# Changing a minibinder against a Bacillaceae zinc-finger domain protein

The target is a transcription factor zinc-finger domain-containing protein from Bacillaceae.

Target sequence: MDVIPFSHTWPYERQFDDIYFQSCPFCGQENVLLNMKKSELNQALEGIKTSVNLPCCRGRLTILEADQDYFWTNKPLRKDEA

Starting binder: SSEEVAAQLAKNIRDALKELLKALEDGDKKMADKRVGMALKLVAKLEKVPVNPGQQKLIGQTKQVKQQYEKSPEAAIEAAKAVLAS

Computed backbone of the complex, before any changes:
């Protein structure tokens, strides 16, 4: 069983049907509304790989799975401090 | 292997606590709540695999961080610093 490193996580927020990042992991823009449908979030919650494009910087994020608070992704989004 | 799983979970817990400390020092309560919650979810996962004595200590220390967090942000900062210093 492979454990995704915490460095590959990013917290997301939900408000009604909106899914957003308080800050973008790539460019730092605040309050970024994700172009992500509810069905795509449900897929991530079920552990089905999905992707989302970030409108602020055109970055692409591949989500391997989600829990209620975090996306767990395929690449580091944080600096790994040993 | 279960040893690799436990090691990665322990690293994830320490990383979540580093982020908790940053959130607490920044006064970001919403983010601090998320970091504490994630640390405890990871502890629950670590409790389900064989662990070494250091990992067992980390489990107890992280639960203490949660207990201190319920008291105050300042108590959580001190508890998190103690875990990360060890």

Every structure and binding outcome here comes from prediction rather than measurement.

## The flank of helix 1

The first mutant carries K11Y in the binder's helix 1. In simulations of the complex, it is predicted to bind far less favorably than the baseline, which is the starting design. K11 has no stable contact with the target, yet with tyrosine there the binder cannot be placed reliably. The contacts do not explain this, and the baseline keeps its lysine.

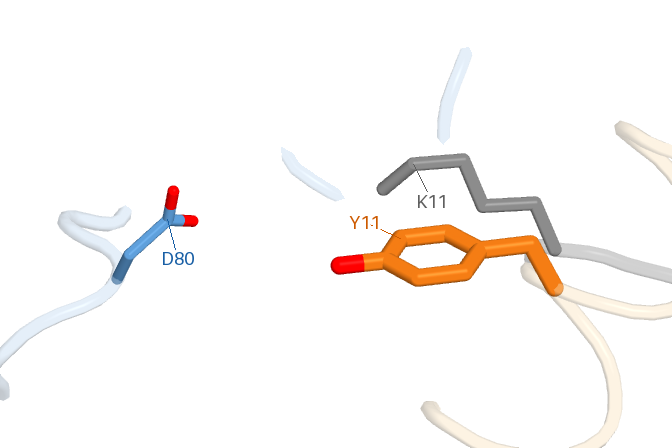
The binder change K11Y is shown near target D80, with the old side chain in gray, the new one in orange and the target in blue. Each close-up shows one of several predicted models, with close polar atoms joined by dashes; the discussion ignores those that don't recur across predictions.

## Helix 2 and the neighboring loop

Against the target, the K34Y form is predicted to perform far worse than the baseline. Binder K34 forms salt bridges with target E13 and D69, hydrogen-bonds to the backbone of target Y12, and lies against target P11 and Y70. Tyrosine keeps the P11 contact and a hydrogen bond from the binder's backbone to Y70, but gives up the rest. A neutral ring cannot pair with acidic side chains as lysine does, which probably accounts for much of the loss. A new salt bridge from binder K41 to target D67 does not make up for it, and K34 stays.

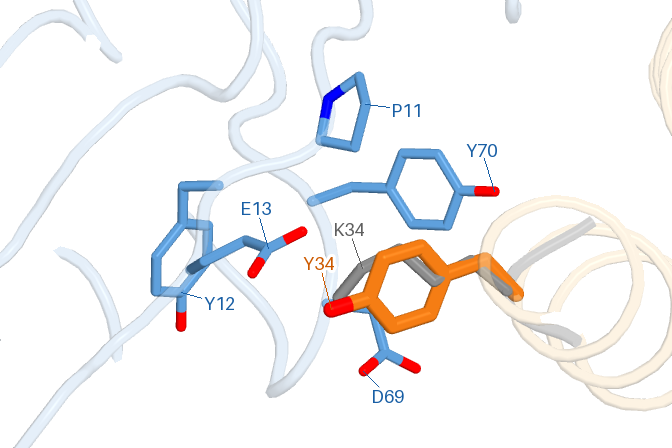
The binder change K34Y is shown with target P11, Y12, E13, D69 and Y70.

With D28N in place, the target is expected to be engaged about as well as by the baseline. This binder loop position only grazes target Q22, whether it holds the acid or the amide, so its charge seems to matter little. Binder K41 again picks up target D67, with no clear benefit. The change is not kept.

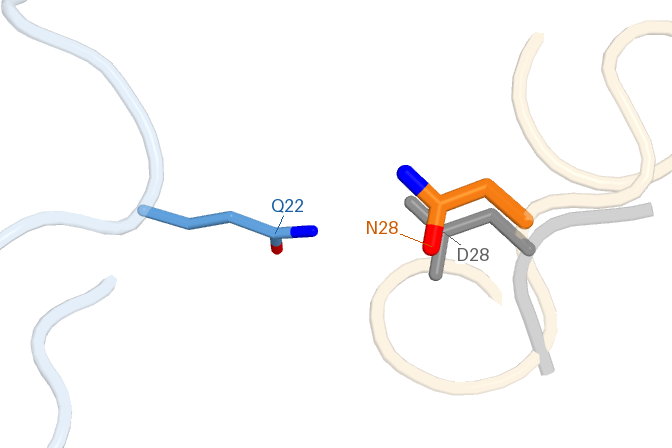
The binder change D28N is shown with target Q22.

Mutant M31Y has diminished predicted binding. Binder M31, in helix 2, rests on target P11. Tyrosine keeps that contact and also reaches target Q22, while the backbone of binder K34 loses its hydrogen bond to target Y70. The broad, rigid ring may fit less comfortably against the proline than an aliphatic chain does, even though it touches more of the target. The baseline is unchanged.

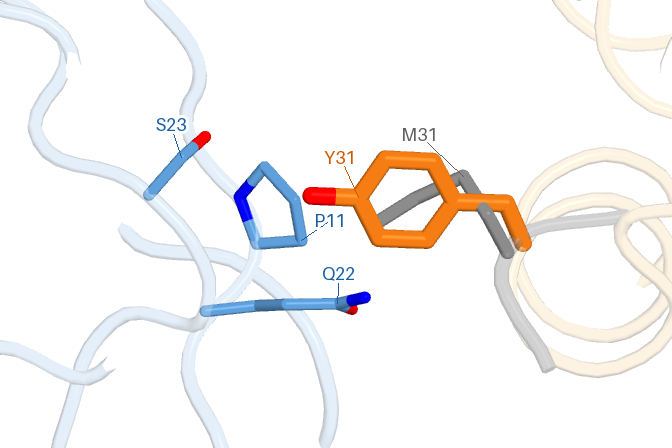
The binder change M31Y is shown with target P11, Q22 and S23.

R35A is a large predicted improvement on the target. Binder R35 hydrogen-bonds to target Y70, but it also holds its positive charge close to target R78. Alanine removes that pairing of like charges and only brushes Y70. Binder E19 now hydrogen-bonds to Y70, and binder K34 settles against target D69. The hydrogen bond from K34's backbone to Y70 disappears, as does the salt bridge between binder K41 and target D69.

Relief of the repulsion is a likely reason for the gain, perhaps helped by the extra room around Y70. A residue that makes a hydrogen bond can still cost more than it contributes. R35A becomes the baseline.

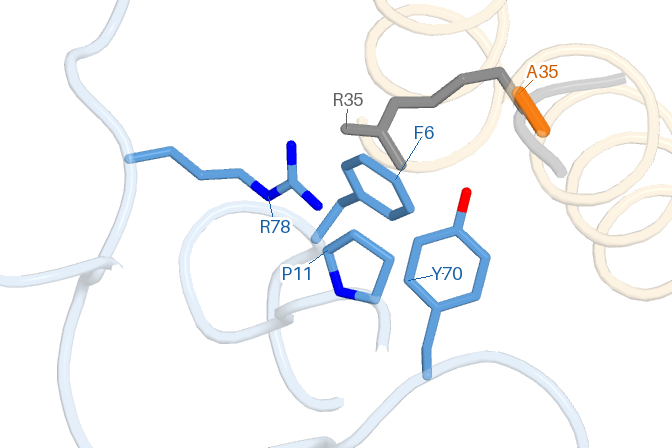
The binder change R35A is shown with target F6, P11, Y70 and R78.

## Helix 3

For the P53E variant, the predicted strength of binding stays about the same. Neither proline nor glutamate at this position in the binder's helix 3 has a lasting contact with the target, so an added charge here presumably goes unfelt. The baseline keeps P53.

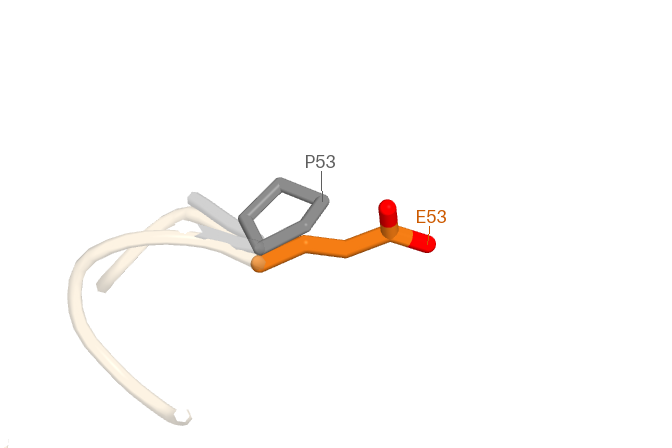
The binder change P53E is shown, with no target residue near enough to draw.

## Helix 1 along the target's N-terminal loop

In simulations, the N12R variant is expected to bind far less favorably than the baseline. Binder N12 hydrogen-bonds to the backbone of target I4 and F6 while nestling against P5 and F6. Its short amide can both donate and accept hydrogen bonds, which suits an exposed stretch of backbone. Arginine is much longer and its side chain only donates, so it probably cannot reproduce that fit. No dependable pose emerges for the mutant, and it is dropped.

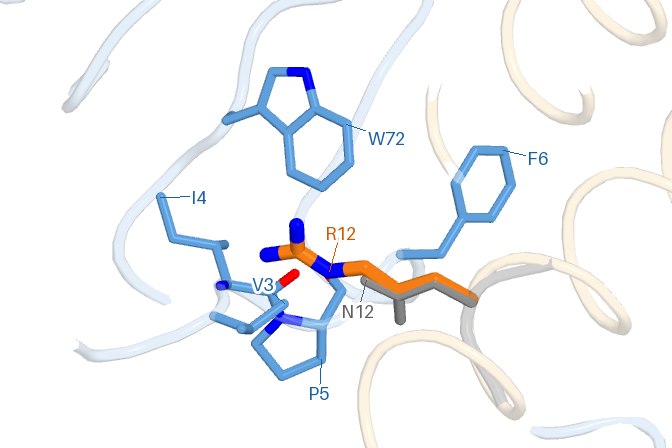
The binder change N12R, laid onto the baseline's pose, is shown with target V3, I4, P5, F6 and W72.

The A16Q form is computed to perform far worse against the target than the baseline. Binder A16 sits against target F6. Glutamine still touches that ring and adds a hydrogen bond to target Y70, but binder M38 loses its own contact with F6 and picks up target D67. The longer, polar side chain appears to disturb the hydrophobic packing around F6, at a cost the new hydrogen bond does not repay. Alanine stays.

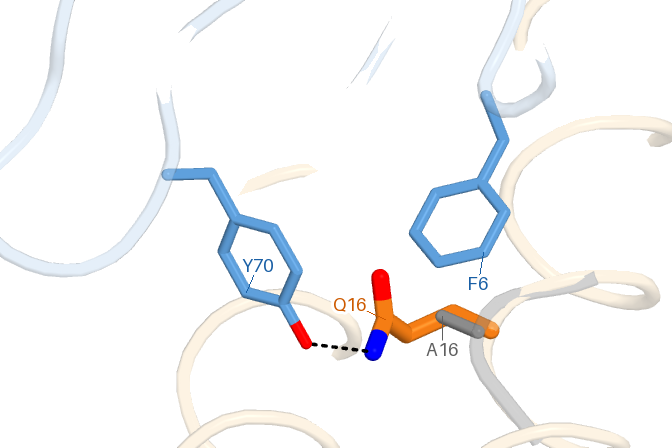
The binder change A16Q is shown with target F6 and Y70.

With N12E in place, the modelled binder engages the target far worse than the baseline does. Again there is no trustworthy pose in which to inspect contacts. Glutamate is longer than asparagine, and its charged carboxylate only accepts hydrogen bonds. Since both charges fare badly here, the likelier problem is losing the amide's fit to the backbone of target I4 and F6. The change is discarded.

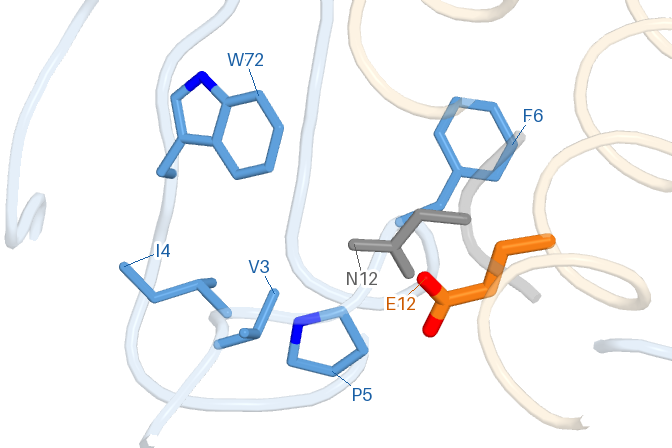
The binder change N12E is shown with target V3, I4, P5, F6 and W72.

Mutant L9I largely preserves predicted binding. Leucine and isoleucine both lie against target V3, and this small hydrophobic contact seems to accept either shape. Elsewhere, binder K11 gains a salt bridge with target D80, and binder K18 a hydrogen bond to the backbone of target E81. These additions bring no clear advantage, so L9 remains in the baseline.

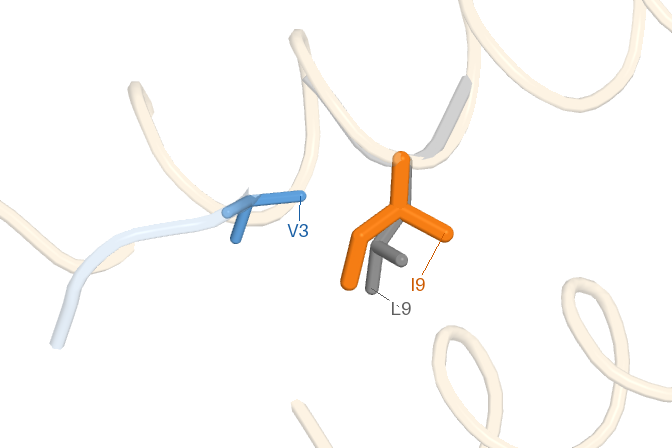
The binder change L9I is shown with target V3.

D15V on the target is a probable wash, according to the prediction. Aspartate and valine at this binder position both touch target F6, so the contact apparently does not depend on charge. Binder E19 now leans on target R78, giving up its contact with F6 and its hydrogen bond to target Y70. That this costs nothing overall suggests the E19 hydrogen bond was not the main source of the gain from R35A. The change is not carried forward.

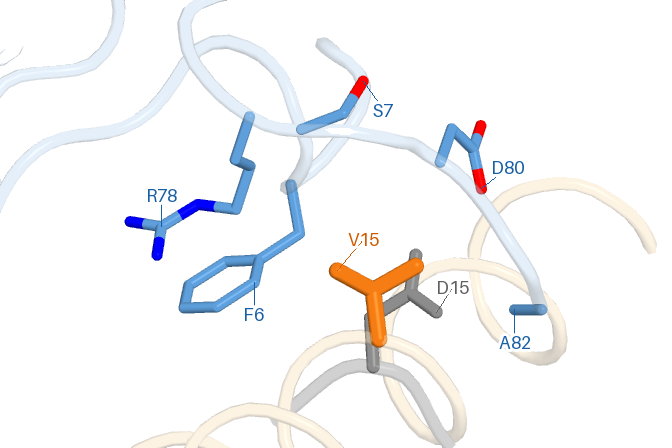
The binder change D15V is shown with target F6, S7, R78, D80 and A82.

For the N12F variant, the predicted strength of binding shrinks sharply. Phenylalanine might seem a good partner for target P5 and F6, but the binder once more finds no convincing position. The ring is bulky and cannot make asparagine's hydrogen bonds to the target backbone. Positive, negative and aromatic replacements all fare alike, which points to a need for asparagine's size and hydrogen-bonding pattern. N12 stays.

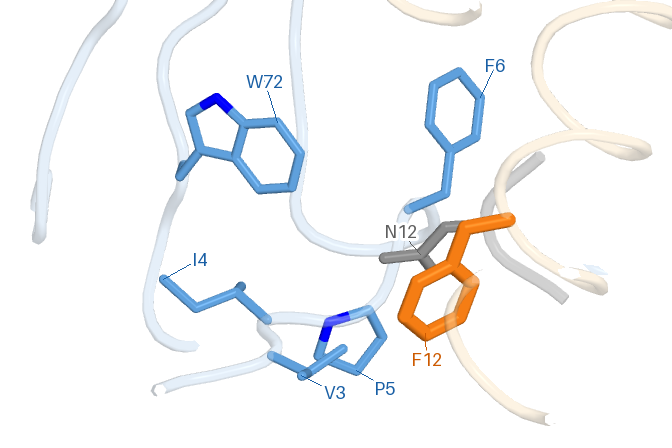
The binder change N12F is shown with target V3, I4, P5, F6 and W72.

## Helix 2 across the target's strands

In simulations of the complex, the M31L variant is predicted to bind more favorably than the baseline. Leucine rests on target P11 just as methionine does, so the contacts alone do not explain the gain. It is compact and less flexible than methionine, and may fit the proline more snugly. Together with the earlier tyrosine result, this suggests a site suited to a medium-sized aliphatic side chain. M31L joins R35A in the baseline.

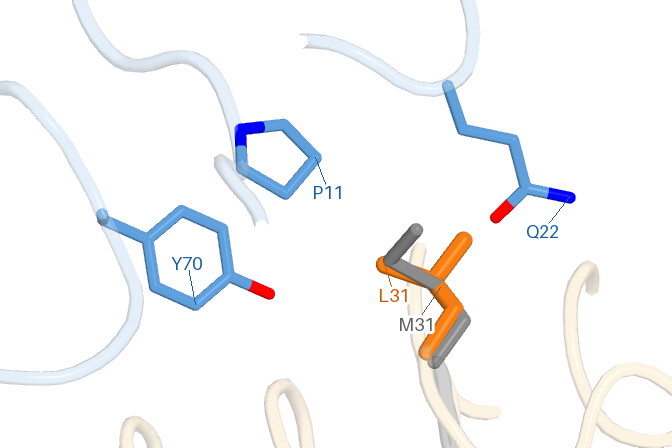
The binder change M31L is shown with target P11, Q22 and Y70.

Against the target, the K34E form is predicted to perform far worse than the baseline. Glutamate still lies against target D69 and Y70, but the hydrogen bond to the backbone of target Y12 is gone. In place of lysine's salt bridges, a negative charge now sits beside target E13 and D69. Binder K30 moves in to pair with E13, without rescuing the mutant. Like K34Y, this points to a need for a positive hydrogen-bond donor here, and the lysine is retained.

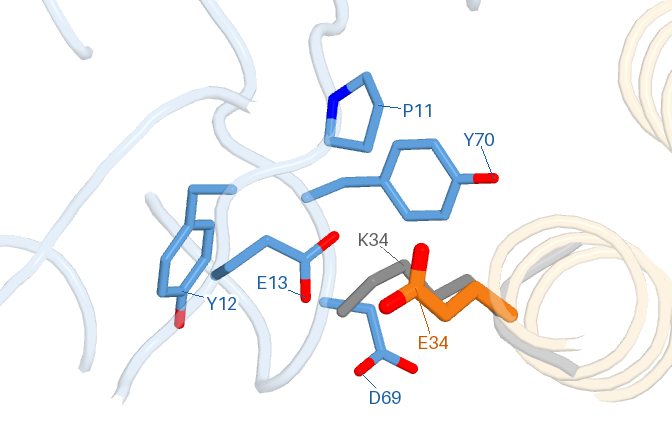
The binder change K34E is shown with target P11, Y12, E13, D69 and Y70.

With K30D in place, the target is expected to be engaged about as well as by the baseline. Binder K30 makes only glancing contact with target E13 and Y20. Aspartate puts a negative charge near E13 with no evident penalty, perhaps because water screens charges at the rim of the interface. The baseline keeps K30.

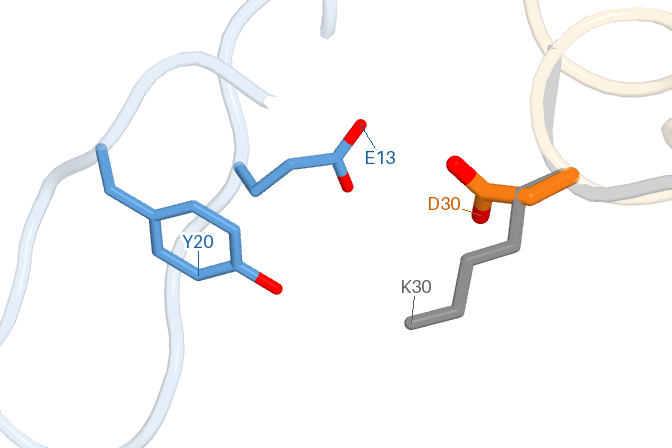
The binder change K30D is shown with target E13 and Y20.

Mutant K30R leaves predicted binding about where it is. Arginine forms a salt bridge with target E13, and binder V5 gains a contact with target M1. Neither attraction nor repulsion at position 30 moves the outcome, which fits a peripheral site where charge counts for much less than at position 34. The change is not kept.

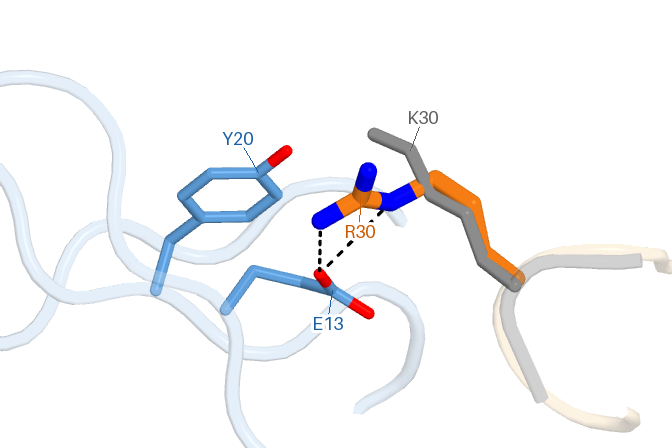
The binder change K30R is shown with target E13 and Y20.

M38R on the target is computed to be a probable wash. Binder M38 lies against the aromatic rings of target F6, Y70 and W72. Arginine loses F6 but stays against Y70 and W72, and it reaches target D67 to form a salt bridge. Its long chain can plausibly supply some of methionine's packing, with the charge pair offsetting the remainder. The baseline keeps M38.

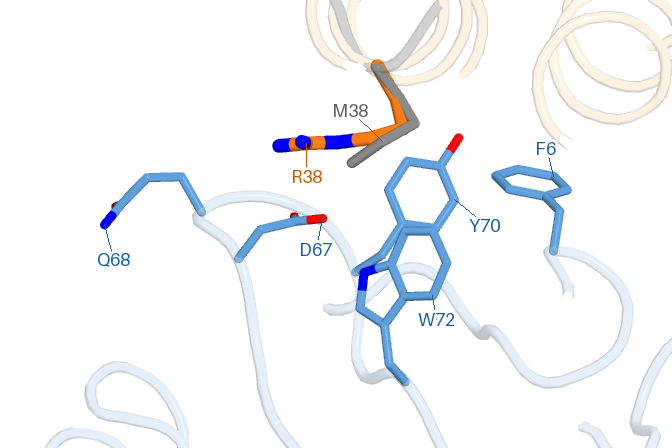
The binder change M38R is shown with target F6, D67, Q68, Y70 and W72.

## The resulting complex

The best design carries R35A and M31L. It is predicted to bind far better than the starting design, and its interface is modelled with confidence.

Final binder: SSEEVAAQLAKNIRDALKELLKALEDGDKKLADKAVGMALKLVAKLEKVPVNPGQQKLIGQTKQVKQQYEKSPEAAIEAAKAVLAS

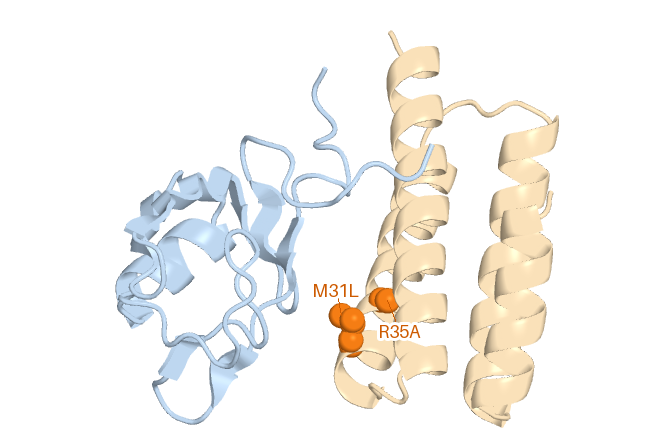
The whole final complex is shown with the target in pale blue, the binder in pale orange and the changed side chains, L31 and A35, as orange spheres.

## What this target wants from a binder

On the binder's helix 1, the predictions favor asparagine at 12, hydrogen-bonded to the backbone of target I4 and F6, and a small alanine at 16 against F6. Binder V5, Q8 and L9 cover target V3, with isoleucine serving equally well at 9. Position 15 takes aspartate or valine beside F6, and binder E19 pairs with target R78.

On helix 2, they favor lysine at 34, where it meets target E13, D69 and the backbone of Y12. Leucine is the preferred residue tried at 31, against target P11, and alanine is much preferred to arginine at 35. Position 38 accepts either of the long side chains tried, methionine or arginine, against target Y70 and W72.

The predictions argue against larger replacements at binder positions 12 and 16, loss of the positive charge at 34, a positive charge at 35 near target R78, and tyrosine at 31 or 11. The changes tried at 28, 30 and 53 make little difference, and extra salt bridges at the rim bring no clear predicted gain.